# An antibody Fv against an archaeal DNA polymerase beta subunit

A helical lysine stands out at this site on the target, an archaeal DNA polymerase beta subunit, because it meets the starting antibody through both its backbone and its charged side chain.

Target sequence: MIELARSWVSSLGFEVSAFLVGSYARGDFNLWSDVDIVLVSDVFSGNPLKRLENLDPPPGFQVIPLTVSEFRRLVEKRNPLAMEALEHGVVLRDDLRIRGGV

Starting Fv: VH: QVQLQESGAGLVKPSETLSLTCGVAGGSISAFDYSWIRQPPGKGLEWIGEINKLRRTNYNPSLKSRVTISVDTSKSQFSLKLSSVTAADTAVYYCARADPHLTPVSGLQYWGQGTLVTVSS VL: DIQMTQSPSILSASVGDRVTITCRASQSDDIFIAWYQQKPGKAPTLVIYDDTKLQSGVPSRFSGTESGTEFTLTISSLQPDDFATYYCQQLSPYTSTFGQGTKLEIK

All structures here are computed, and every statement about binding rests on a prediction for the interface, with nothing measured. Residues are numbered sequentially along each chain, without an antibody numbering scheme.

## Polar contacts and the surrounding loops

The starting Fv is the current lead, and the first design applies heavy-chain R56S and N58I to its CDR-H2. Arg56 forms a salt bridge with target Asp34, while Asn58 only grazes target Phe29 and Asn30. Predicted binding is weaker, and the Fv cannot be placed reliably. The missing charge pair may contribute, but the two changes are not separated.

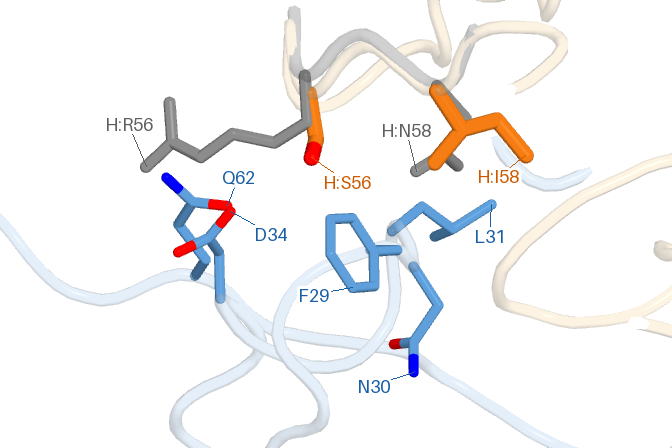
Heavy-chain R56S and N58I are overlaid on the earlier pose near target Phe29, Asn30 and Asp34, with old side chains gray, new ones orange and target residues blue. In every panel, a dashed line is a polar contact in that particular model; the description keeps to bonds found in a majority of the models.

Light-chain D30N alters a CDR-L1 aspartate that makes a backbone hydrogen bond with target Lys77, hydrogen-bonds to target Asn79 and rests against target Pro80. The change is predicted to be deleterious and leaves the pose uncertain. Asparagine has nearly the same shape, so the carboxylate's charge or its ability to accept hydrogen bonds probably matters.

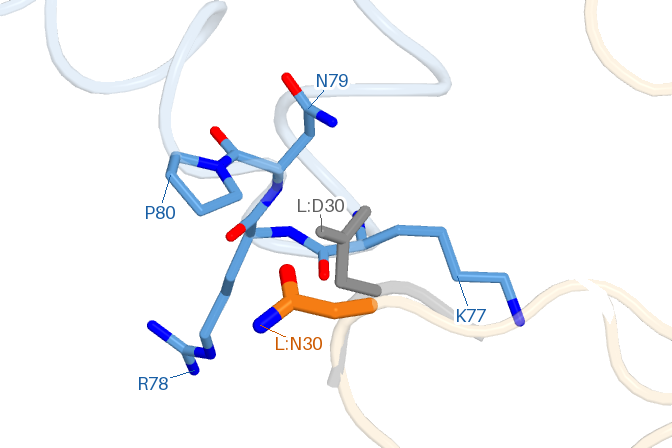
Light-chain D30N is overlaid on the earlier pose beside target Lys77, Arg78, Asn79 and Pro80.

Heavy-chain S28V replaces a CDR-H1 serine that has no consistent contact with the target. It is predicted to be neutral. Valine finds no partner either, which likely explains the indifference, and serine stays.

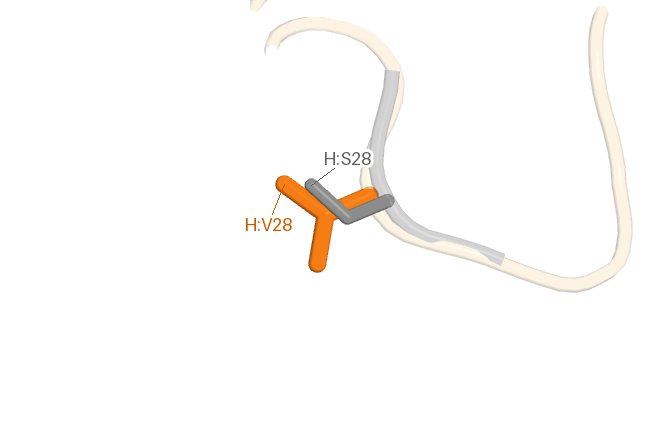
Heavy-chain S28V is shown with the old binder overlaid on the new pose and no target residue near enough to draw.

The next design combines heavy-chain P104Y with light-chain D50Y. Pro104, in CDR-H3, lies against target Trp32, and Asp50, in CDR-L2, holds target Arg73 through a salt bridge and a backbone hydrogen bond. This is a poorer predicted binder, with no dependable arrangement. Either added bulk or the lost charge could be responsible.

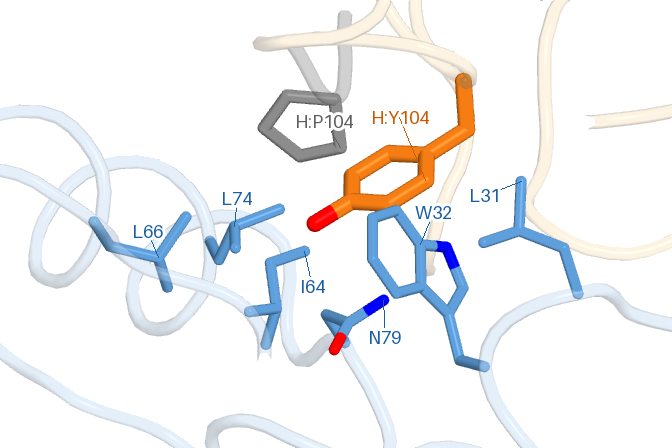
Heavy-chain P104Y is overlaid on the earlier pose among target Trp32, Ile64, Leu66 and Leu74.

Heavy-chain R56N comes with light-chain I31R. Arg56 pairs with target Asp34, and Ile31, in CDR-L1, makes a backbone hydrogen bond to target Lys77. Predicted binding weakens, and the new contacts are unresolved. An arginine near the basic target lysine may be repelled, although the heavy-chain change could also contribute.

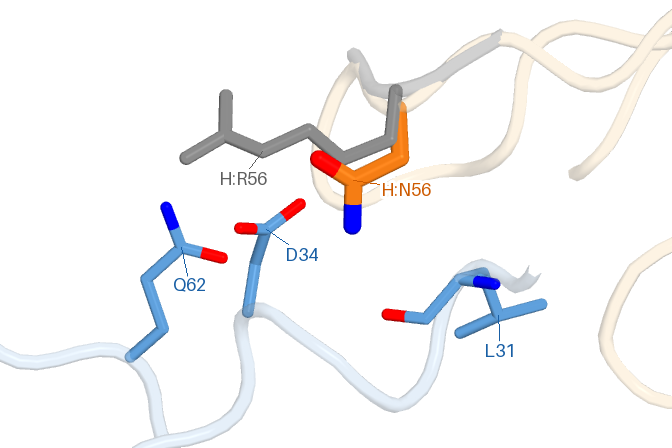
Heavy-chain R56N is overlaid on the earlier pose near target Leu31, Asp34 and Gln62.

Heavy-chain A31F and light-chain D29W put aromatic rings into CDR-H1 and CDR-L1. Ala31 touches target Leu49, while Asp29 forms a salt bridge with target Arg78. The pair is predicted to be deleterious, and no clear pose emerges. Tryptophan cannot keep the charge pair and phenylalanine may crowd the leucine, so either could be the cause.

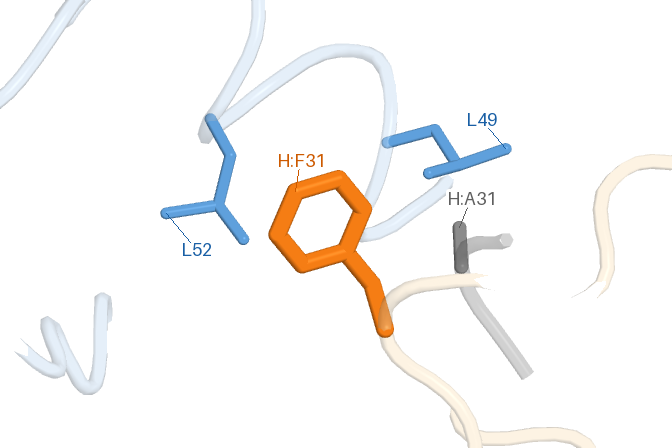
Heavy-chain A31F is shown with target Leu49 and Leu52.

## The light chain along the basic helix

Light-chain F32Q removes a CDR-L1 ring that lies across target Arg73, Leu74 and Lys77. Predicted binding is weaker, with the Fv's placement in doubt. Arginine and lysine have long hydrocarbon stems that can form a nonpolar patch with leucine, and glutamine probably covers it poorly.

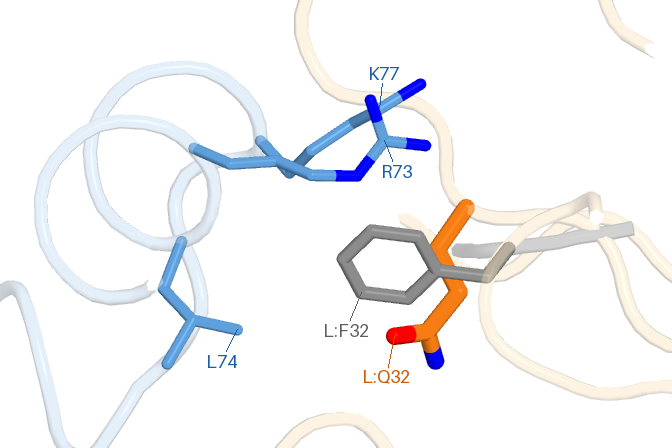
Light-chain F32Q is shown with target Arg73, Leu74 and Lys77.

Light-chain F32Y adds a hydroxyl to the ring that covers this same patch. It too gives a poorer predicted binder with no reliable pose. Aromatic character alone appears insufficient, perhaps because the hydroxyl lacks room or a hydrogen-bond partner.

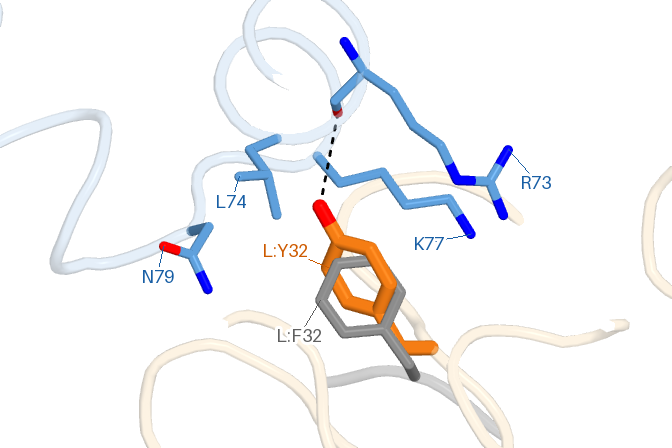
Light-chain F32Y appears beside target Arg73, Leu74, Lys77 and Asn79.

Light-chain D50E lengthens the acid that pairs with target Arg73 by one methylene. The change is predicted to be deleterious, and its contacts cannot be assigned. Since the charge is preserved, aspartate's shorter reach probably matters. The starting Fv remains the current lead.

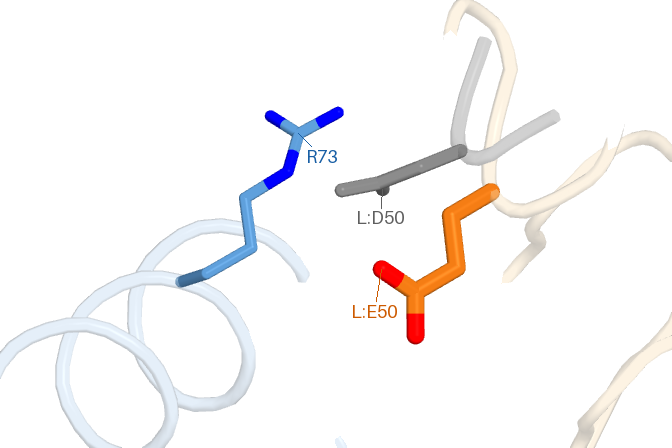
Light-chain D50E is shown with target Arg73.

## CDR-H3 and the neighboring loops

Heavy-chain P100G and V105L both fall in CDR-H3. Pro100 sits against target Asn47 and Pro48, whereas Val105 has no lasting contact. Predicted binding is far stronger, and this design becomes the current lead. The Fv shifts: Gly100 makes no steady contact, Leu105 reaches target Glu70, Arg73 and Leu74, and heavy-chain Phe32 settles onto target Asn47, Pro48 and Leu49. Glycine may free the loop while leucine extends its nonpolar reach, but neither change is tested alone.

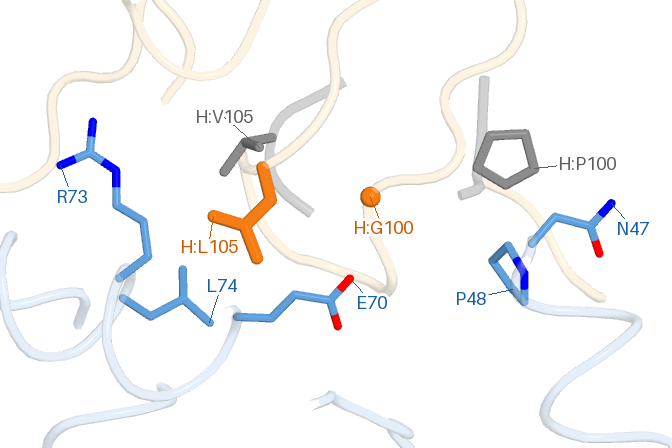
Heavy-chain P100G and V105L are shown with target Asn47, Pro48, Glu70, Arg73 and Leu74.

Heavy-chain S28P and K53Y are made on this background. Ser28 now brushes target Leu49, and Lys53, in CDR-H2, hydrogen-bonds to the backbone of target Val63. The pair is predicted to be neutral and is not kept. Pro28 contacts target Leu49 and Tyr53 meets target Leu52, but the Val63 bond disappears, as does the backbone bond between light-chain Asp50 and target Arg73. Gains and losses plausibly cancel.

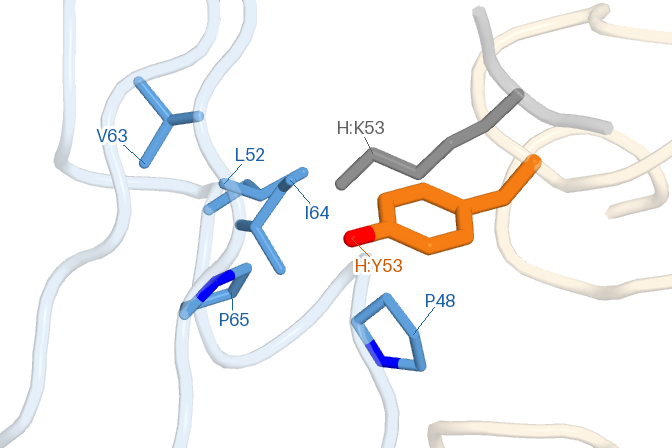
Heavy-chain K53Y is shown with target Pro48, Leu52, Val63, Ile64 and Pro65.

Another design joins heavy-chain D99N to light-chain D30I. Asp99, in CDR-H3, touches target Pro48, and Asp30 still hydrogen-bonds to target Lys77 and Asn79. It is a far poorer predicted binder than the current lead, with an undetermined pose. The result fits the earlier sensitivity of light-chain Asp30, though removing either acid could contribute.

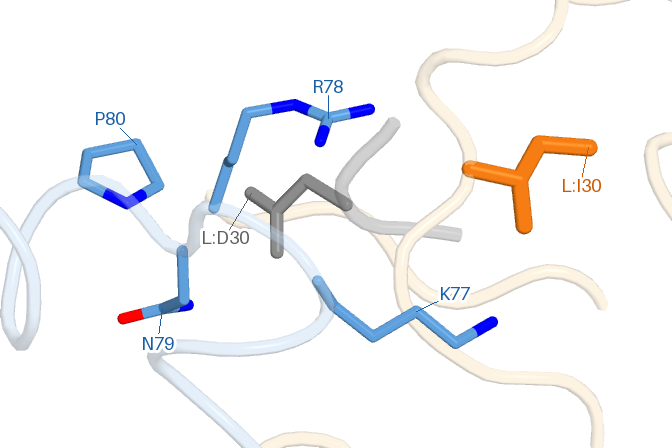
Light-chain D30I is overlaid on the earlier pose beside target Lys77, Arg78, Asn79 and Pro80.

Heavy-chain T103Y accompanies light-chain D50Q. Thr103, in CDR-H3, leans on target Leu74, and Asp50 pairs with target Arg73. Predicted binding is much weaker, and the model offers no trustworthy contacts. Glutamine cannot form the salt bridge, and tyrosine may be too large for the threonine's space, but their shares are unknown.

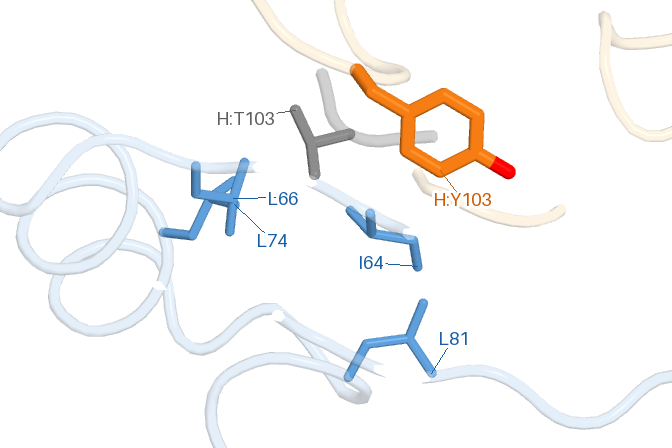
Heavy-chain T103Y appears among target Ile64, Leu66, Leu74 and Leu81.

Heavy-chain D99H changes only the aspartate beside target Pro48. It is predicted to be strongly deleterious, leaving the complex poorly defined. That modest contact does not explain so large an effect, so aspartate may instead support the shape of CDR-H3.

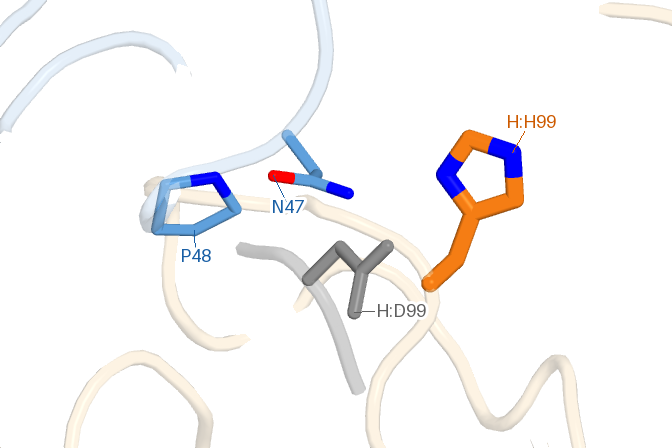
Heavy-chain D99H is overlaid on the earlier pose near target Asn47 and Pro48.

Heavy-chain K53M and light-chain F32W replace the lysine bonded to target Val63 and the ring on target Arg73, Leu74 and Lys77. The design is a poorer predicted binder, so the current lead stands. In a shifted pose, Met53 touches target Leu81, Trp32 retains only target Lys77, and heavy-chain Phe32 leaves target Asn47, Pro48 and Leu49. A poor fit for tryptophan would agree with the other replacements of light-chain Phe32, although methionine may also play a part.

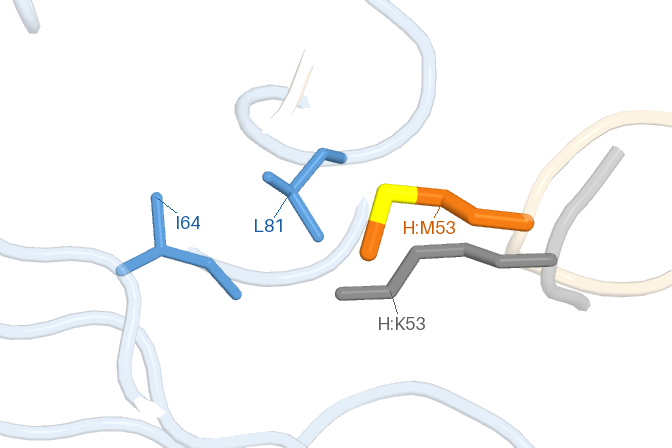
Heavy-chain K53M is shown near target Ile64 and Leu81, with the old binder overlaid on the new pose.

## Around the target's strands and Leu81

Heavy-chain H101V replaces a CDR-H3 histidine that contacts target Pro48, Arg51 and Leu66 and hydrogen-bonds to that arginine. The change is predicted to be beneficial and joins the current lead. Valine keeps those neighbors, without the hydrogen bond, and adds target Pro65. Nearby, heavy-chain Leu102 takes over from Thr103 against target Leu74, and heavy-chain Asp99 leaves target Pro48. A compact, branched side chain seems to suit this largely nonpolar surface.

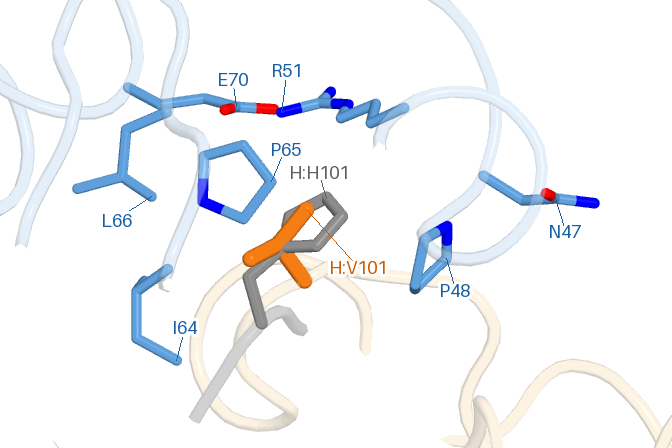
Heavy-chain H101V is shown with target Pro48, Arg51, Ile64, Pro65 and Leu66.

Heavy-chain R56H is paired with light-chain P93Y. Arg56 forms its salt bridge with target Asp34, and Pro93, in CDR-L3, rests on target Trp32. Predicted binding is stronger, and both changes are kept. His56 only skims target Asp36, while Tyr93 lies against target Pro80 and Leu81. Heavy-chain Leu54 gains contact with target Asp36 and Ile64, and heavy-chain Leu102 with target Leu81. Broader nonpolar packing may explain the gain, though neither change can take sole credit. The Asp34 salt bridge appears dispensable in this setting.

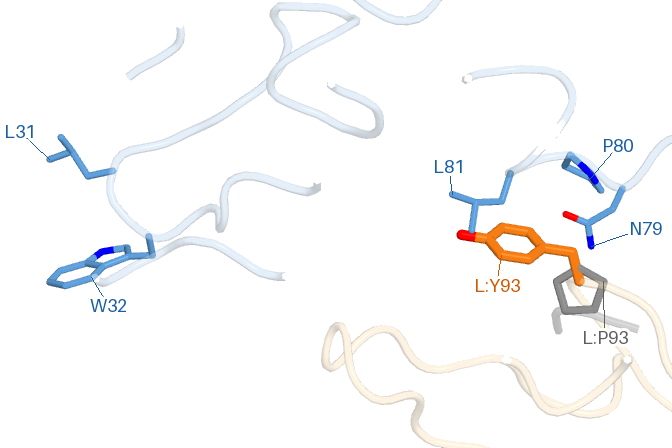
Light-chain P93Y is shown with target Trp32, Asn79, Pro80 and Leu81.

## The whole interface

The best design overall carries heavy-chain R56H, P100G, H101V and V105L with light-chain P93Y. It is a far better predicted binder than the start, and its interface is modelled with confidence.

Final Fv: VH: QVQLQESGAGLVKPSETLSLTCGVAGGSISAFDYSWIRQPPGKGLEWIGEINKLRHTNYNPSLKSRVTISVDTSKSQFSLKLSSVTAADTAVYYCARADGVLTPLSGLQYWGQGTLVTVSS VL: DIQMTQSPSILSASVGDRVTITCRASQSDDIFIAWYQQKPGKAPTLVIYDDTKLQSGVPSRFSGTESGTEFTLTISSLQPDDFATYYCQQLSYYTSTFGQGTKLEIK

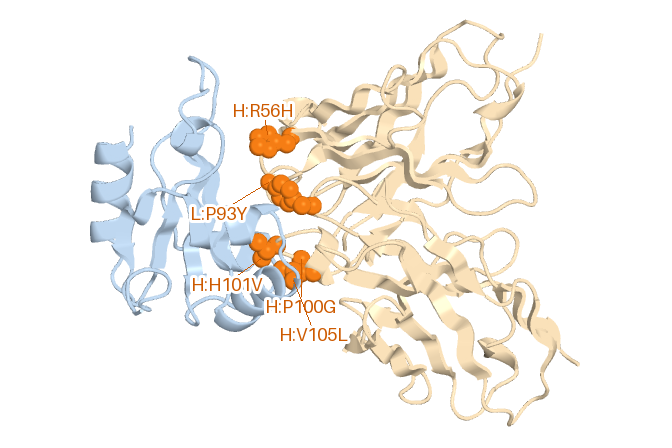
The final complex shows the target in pale blue and the binder in pale orange, with side chains that differ from the start as orange spheres.

The predictions favor an acidic light chain facing the target's basic residues: Asp29 at target Arg78, Asp50 at target Arg73, and Asp51 at target Arg73 and Lys77. Light-chain Asp30 adds hydrogen bonds to target Lys77 and Asn79, while the plain ring of light-chain Phe32 covers target Leu74 and Lys77.

Beside this charged patch, they favor nonpolar coverage. In the heavy chain, Val101 meets target Ile64, Pro65 and Leu66, Leu102 and Leu105 share target Leu74, Phe32 covers target Pro48 and Leu49, and Leu54 reaches target Ile64. Flexible Gly100 is favored together with Leu105, and heavy-chain His56 together with light-chain Tyr93, whose ring meets target Pro80 and Leu81.

The predictions argue against even conservative replacement of light-chain Asp30, Phe32 or Asp50, and against histidine in place of heavy-chain Asp99. Polar contacts at heavy-chain positions 56 and 101, by contrast, can be given up in designs that gain nonpolar packing.